# Editing a minibinder against a Bacteroidales PHP domain-containing protein

The binder covered a surface of the target, a PHP domain-containing protein from Bacteroidales, made of a loop near the N-terminus, a short helix with the loop that follows it, and neighboring strands. Exposed hydrophobic side chains lay there among charged, mostly acidic ones. All structures were modeled, so every effect on binding is a prediction rather than a measurement.

Target sequence: MPRFRVDLHIHTLLSPCGELSMSPEVIVRRALAAGLDAIAVCDHNSTLQTPVVVEIGRREGLAVFYGAELTTREEAHLVALLPDAETAARLQAWIDAHIVRIPNRPDKLGDQMWVDEGELIAGEVPWYLNAPLGCSAEQTAAEVVRLGGLVVPAHVDRVANSLVGQLGFLPAHLPVAALEYNHPARYEALLHTHPNLRDYTAYTASDAHYPDAIGSNPAWLYAQNLTFGELRMAMAEEGGRRIVSTSTEP

Starting 70-residue binder: MEEELEFVKEFLRKIGVFDENKPYKLYEDDGKPPSSAIFNLEGVSLKDYMELKRLLFEKFGLRDKKNKRF

Structure prediction before any mutation:
Amino acid sequence: MPRFRVDLHIHTLLSPCGELSMSPEVIVRRALAAGLDAIAVCDHNSTLQTPVVVEIGRREGLAVFYGAELTTREEAHLVALLPDAETAARLQAWIDAHIVRIPNRPDKLGDQMWVDEGELIAGEVPWYLNAPLGCSAEQTAAEVVRLGGLVVPAHVDRVANSLVGQLGFLPAHLPVAALEYNHPARYEALLHTHPNLRDYTAYTASDAHYPDAIGSNPAWLYAQNLTFGELRMAMAEEGGRRIVSTSTEP
Amino acid sequence: MEEELEFVKEFLRKIGVFDENKPYKLYEDDGKPPSSAIFNLEGVSLKDYMELKRLLFEKFGLRDKKNKRF
């Protein structure tokens, strides 16, 4: 079974907290320089920048998955990983219909611009992207799954904006594909207080907001190739496929 | 405000992307001095926008919220 080095949680300049230097070209070049075979673009409540990163990655030999980091009504972060551009556009329409509309203040909250393939500014998102959706974690996860996506609670080992931090537990009926954590020691501590989480596939990602963080927390994806179907099977541990932190398996 | 905006317009003219018909505008915060946050910049390169923010800080002290961390 081949293995691929991946980082499935990277923000772009579109996220208000992301540095302006997180352009599609910089992201692809830094990911390749870090030895990554694939990334996922997961801006806060948006898929707008992803198609540009996908295209540049395709030309330069980096696989790029579509994604978003969704903020639920409880203010928990759920990563959605998506099979294609059409699904990403459908999720974007759903986000636009449900985001709590707080006008952005770029001077206080950060620019929310996205760029085209020539890295010219293509537009701005006028609503603050870190605002919550008007949907619960359960409603949000159900919609992602209905569209054909994968739900991964983000940085579960972090207190702020983690599903476990905001809710106190992982809801049993939530259709979770895998758990993302950032720091092995914090995750191990979490497993001591929430031992049921050991039943889930779990992997690391960088949550990168600036170029030097890309690939800082990679995972091994054991799969036949870098397709979404293989990613889905790896999170489900089907047919010898799996995903695991590089800190667990050097 | 007027001085900062004229600097922005002159920068855009110098790099050849100024559009007379665009209502360029700096953000204001309750009558406070503007920040380097600007809108109506479709078609401006990201590199030029970052340079403009650097110059606005140097000349007028206007800060960019997306400051790089070291």

Each mutant was made from the running best, initially the starting binder. Edits always refer to binder positions.

## 1. G43L and L46P

Per the model, binding after G43L and L46P fell far below that of the running best. The binder's loop residue Gly43 had made a backbone hydrogen bond with target Ile121. Leu46, in its second helix, had made another with target Glu119 and rested against target Leu13.

The mutant could not be placed reliably on the target. Proline lacks an amide hydrogen, and leucine cannot adopt every conformation open to glycine, so either edit might have disrupted the backbone pairing. Neither was kept.

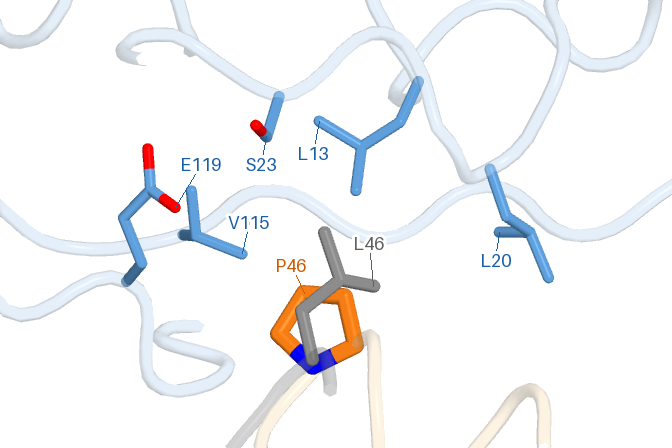
L46P near target Leu13 and Glu119, with the old side chain gray, the new one orange and target residues blue. Only one of the repeated predictions is pictured each time, with dashes for its possible hydrogen bonds; the text follows the consensus of the predictions, so the two can differ.

## 2. E42A and K65R

With E42A and K65R, predicted affinity stayed near that of the running best. Binder loop position 42 only grazed target Ile121 and Ala122, before and after. Arg65, also in a loop, lay against target Lys108, Leu109 and Gly110 as lysine had, consistent with one long cationic side chain standing in for another. Both edits were dropped.

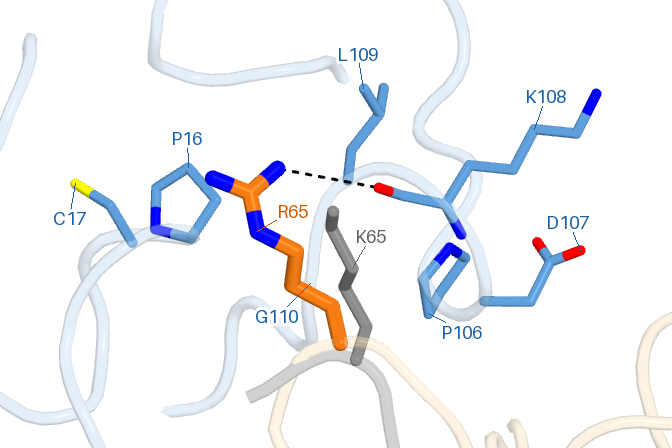
K65R beside target Lys108, Leu109 and Gly110.

## 3. I38L

For the I38L mutant, modeled binding persisted essentially unchanged. Either isomer, in the binder's second strand, merely brushed target Glu124. A salt bridge appeared elsewhere, between binder Arg69 and target Glu19, without evident benefit. The edit was not kept.

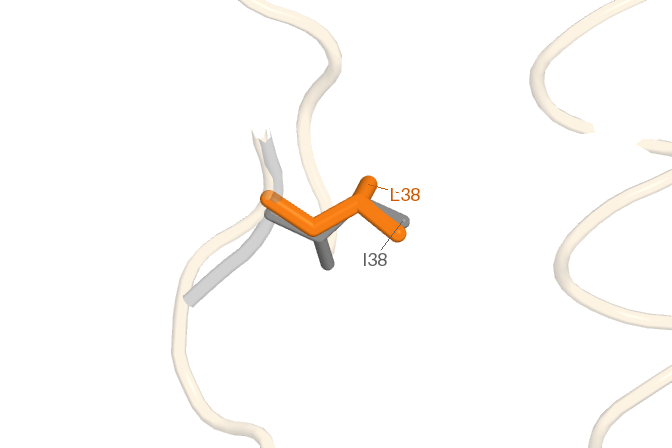
I38L, with no target residue near enough to draw.

## 4. A37N and S45L

A37N and S45L, placed in the running best, seemed inconsequential for predicted binding. In the second strand, Asn37 retained alanine's contacts with target Pro106 and Asp107 and added a hydrogen bond to Asp111. Loop residue Leu45 settled against target Leu120, which serine had scarcely reached. The cost of stripping water from polar groups may have offset these gains. Neither edit went forward.

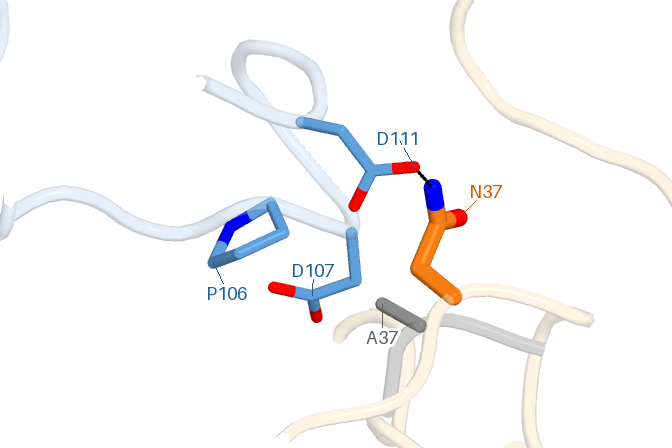
A37N with target Pro106, Asp107 and Asp111.

## 5. S35I and K68R

Per the model, binding after S35I and K68R moved neither up nor down appreciably. Ser35, in the second strand, had skimmed target Asp107, while isoleucine found no lasting partner. Loop position 68 had none as either lysine or arginine. Other contacts shifted, including a new salt bridge from binder Lys25 to target Glu124, but the running best stood.

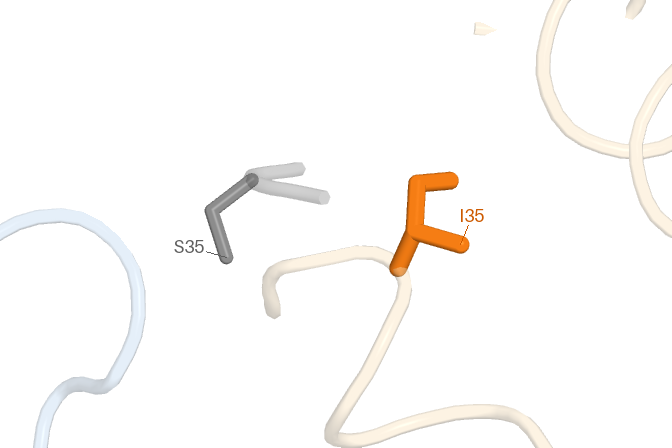
S35I, with the old binder overlaid on the new pose and no target residue close enough to show.

## 6. E28V

With E28V, predicted affinity improved, and this mutant became the running best. Position 28, in the first strand, made only glancing contact before and after. Nearby, however, binder Asp29 gained packing and a backbone hydrogen bond with target Asp107, and binder Ser35 bonded to that residue's backbone. Valine favors strands and removes a negative charge, so it may have helped the sheet settle against this acidic spot.

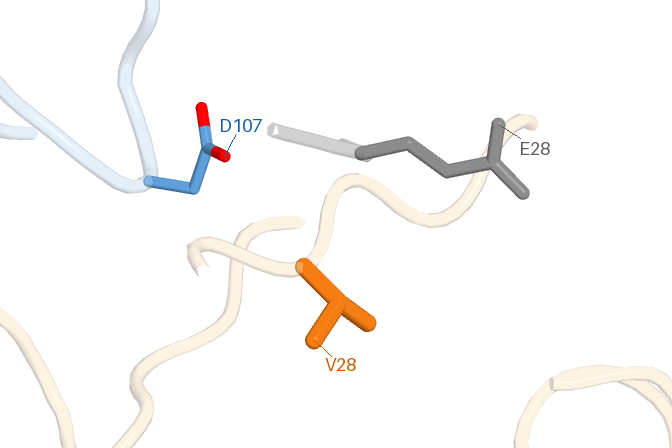
E28V near target Asp107, with the old binder overlaid on the new pose.

## 7. D29N

For the D29N mutant, binding was expected to remain about the same. Neutralizing this first-strand residue removed a like-charge encounter with target Asp107, but also a salt bridge with target Lys108. Packing and the backbone hydrogen bond survived. The electrostatic changes plausibly canceled, and Asp29 stayed.

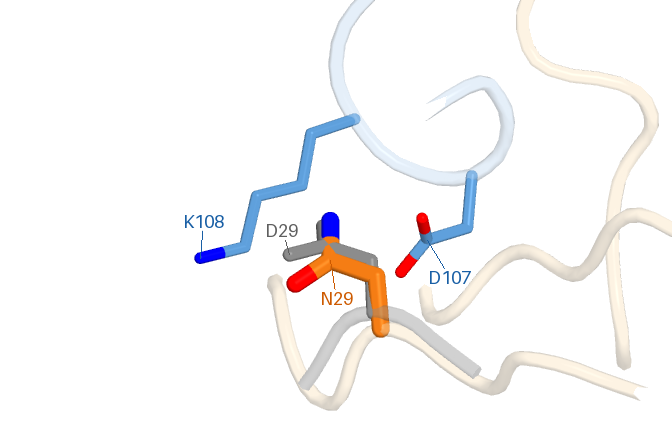
D29N beside target Asp107 and Lys108.

## 8. A37R and V44W

A37R and V44W together appeared unfavorable to modeled binding. Arg37 formed salt bridges with target Asp111 and Glu124 but lost alanine's contact with Asp107, and binder Asp29 also let go of that residue. Loop residue Trp44 preserved valine's backbone hydrogen bond with target Ile121. Added bulk may have displaced the sheet, though neither edit was tested alone. Both were discarded.

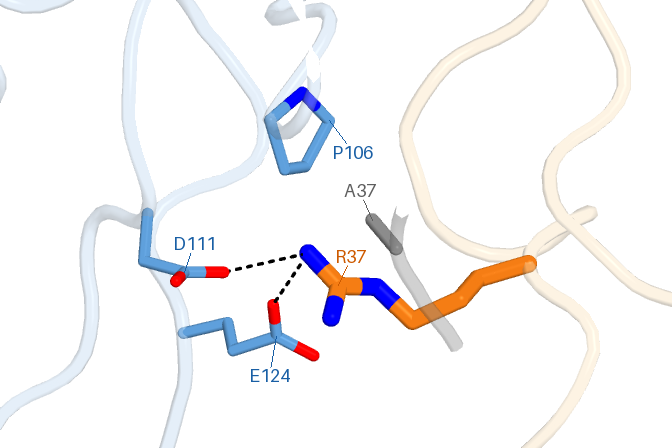
A37R with target Pro106, Asp111 and Glu124, the old binder overlaid on the new pose.

## 9. Y27E and L46I

Per the model, binding after Y27E and L46I moved upward, and both edits joined the running best. Ile46 kept the contact with target Leu13 and the backbone bond with Glu119, but lost leucine's contact with Ser23. In the first strand, Glu27 gave up tyrosine's packing against target Arg105 and Asp107 and put a like charge near the latter. Binder Lys53 also lost its salt bridge to target Asp111. These contacts did not explain the gain.

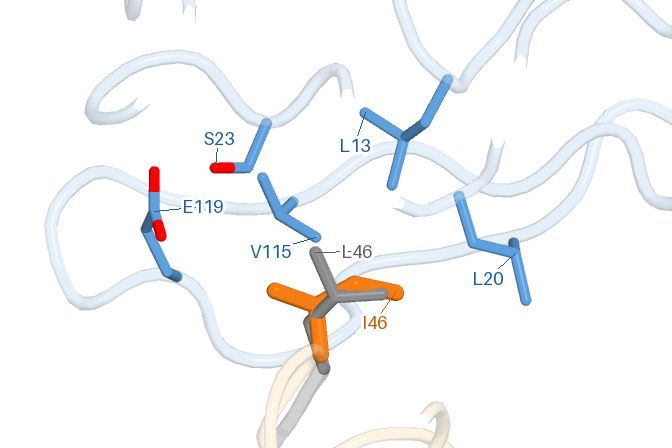
L46I among target Leu13, Ser23, Val115 and Glu119.

## 10. M50I

With M50I, computed affinity was roughly retained. Met50, in the second helix, had touched target Leu20 and Ser21, whereas the shorter isoleucine reached only Leu20. Keeping that hydrophobic contact was apparently sufficient. The running best did not change.

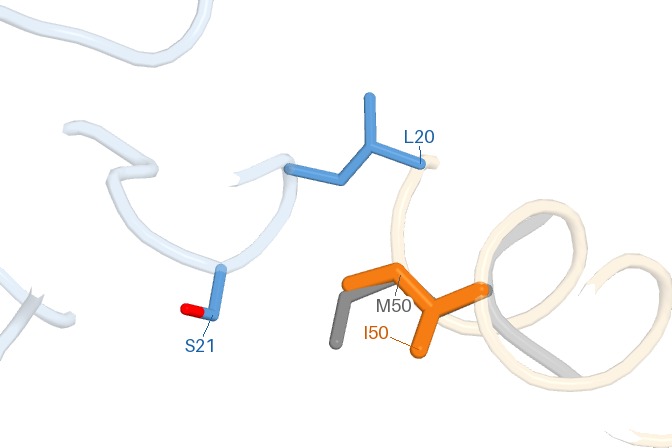
M50I beside target Leu20 and Ser21.

## 11. Y49E

For the Y49E mutant, predicted binding deteriorated sharply. From the second helix, Tyr49 had nestled among target Leu20, Asp111, Met113 and Ile121 and hydrogen-bonded to Asp111. Glutamate kept only the Met113 packing and brought a negative charge beside Asp111. Lost hydrophobic burial and repulsion probably both contributed, and the edit was rejected.

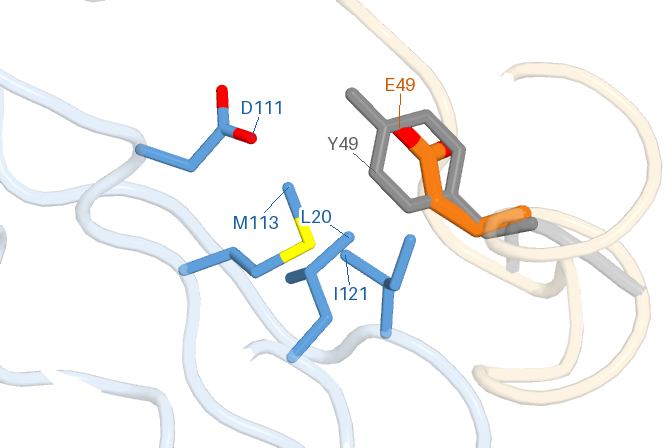
Y49E among target Leu20, Asp111, Met113 and Ile121.

## 12. E27Y and Y49K

E27Y and Y49K seemed highly unfavorable to computed binding. Tyr27 recovered its contacts with target Arg105 and Asp107. Lys49 formed a salt bridge with target Asp111 and touched Met113 and Ile121, but missed Leu20. As with Y49E, binder Phe39 lost contact with target Glu124.

The reversion at position 27 may have contributed. Still, both replacements at 49 suggested that the site suited tyrosine's ring and hydroxyl better than a charge of either sign. Neither edit was kept.

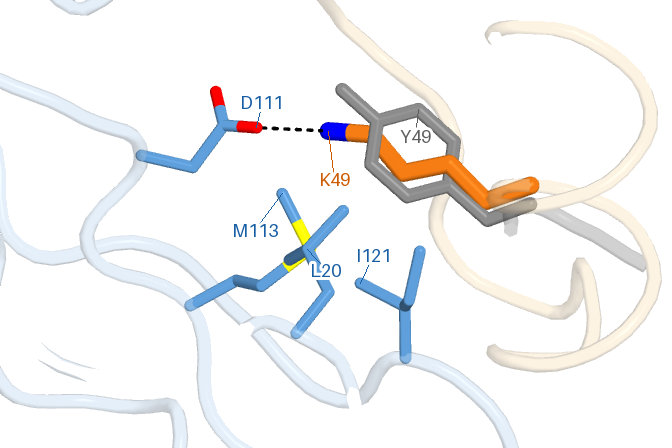
Y49K among target Leu20, Asp111, Met113 and Ile121.

## 13. S36V and M50I

Per the model, binding after S36V and M50I rose, making this the running best. Position 36, in the second strand, only brushed target Asp107 either way. Ile50 again touched target Leu20 without Ser21, and binder Lys53 regained its salt bridge with target Asp111. Because M50I alone had been neutral, the gain likely came from S36V or the combination, perhaps through valine steadying the strand.

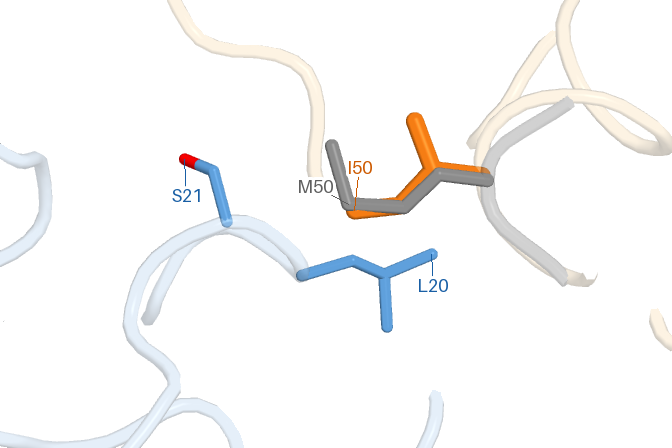
M50I with target Leu20 and Ser21.

## 14. I46V

With I46V, predicted affinity diminished versus the running best. Val46 retained the contacts with target Leu13 and Glu119 and even added Val115, so local contacts did not explain the loss. Farther away, binder Asp29 traded its packing and backbone bond with target Asp107 for salt bridges to Arg105 and Lys108, possibly reflecting a less favorable seating. Ile46 stayed.

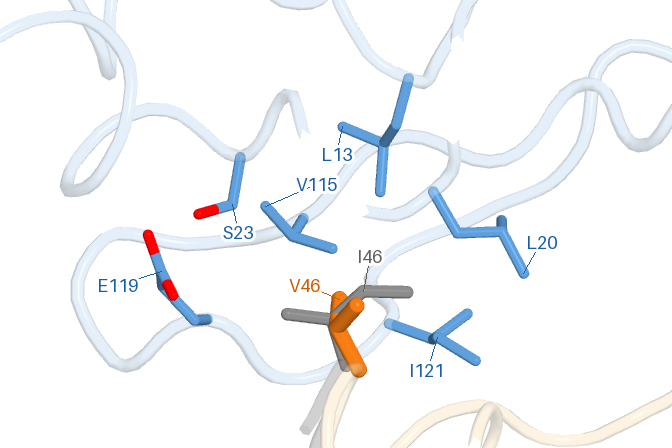
I46V near target Leu13, Val115 and Glu119.

## 15. I38V and K68N

For the mutant with I38V and K68N, modeled binding remained much the same. Position 38 stayed at the fringe of target Met113. Asn68 gained packing and a backbone hydrogen bond with target Glu19, which lysine had hardly touched. Contacts so near the binder's end may be too mobile to add much. Neither edit was adopted.

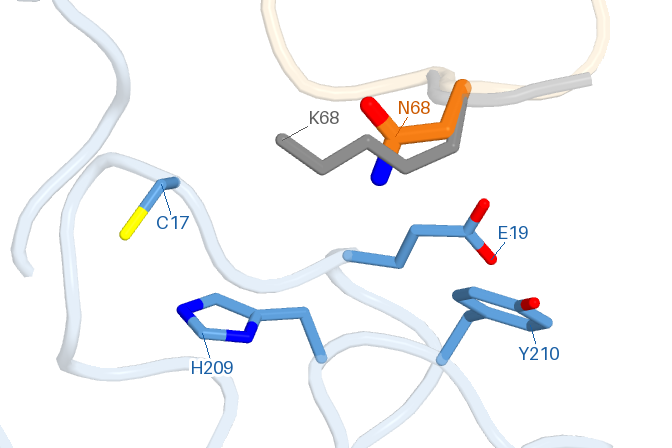
K68N near target Cys17, Glu19, His209 and Tyr210.

## The overall best design

Mutant 13, carrying Y27E, E28V, S36V, L46I and M50I, was the overall best. It was predicted to bind far better than the starting binder, with a confidently modeled interface.

Final sequence: MEEELEFVKEFLRKIGVFDENKPYKLEVDDGKPPSVAIFNLEGVSIKDYIELKRLLFEKFGLRDKKNKRF

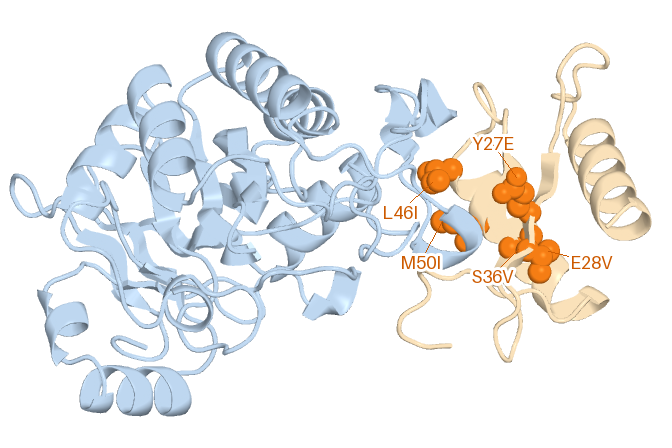
The final complex, with the target pale blue, the binder pale orange and side chains differing from the start as orange spheres.

## What this target wants from a binder

The predictions favored tyrosine at binder position 49, covering target Leu20, Met113 and Ile121 while hydrogen-bonding to Asp111. Beside it, methionine or isoleucine at 50 suited target Leu20. Isoleucine at 46 met target Leu13 and outperformed valine. The backbones of binder Gly43, Val44 and Ile46 paired with the target strand at Ile121 and Glu119.

Binder Lys53 formed a salt bridge with target Asp111, and binder Lys66 bonded to the backbone of target Leu13, Ser15, Gly18 and Asp111, though neither lysine was varied. Against the target's short helix, the favored binder kept a small Ala37, hydrogen bonds from Asp29 and Ser35, and valines at 28 and 36 that probably supported the sheet.

The predictions argued against a charge at 49 and against the pairs G43L with L46P and A37R with V44W. Extra salt bridges or peripheral contacts were not enough in themselves to improve predicted binding.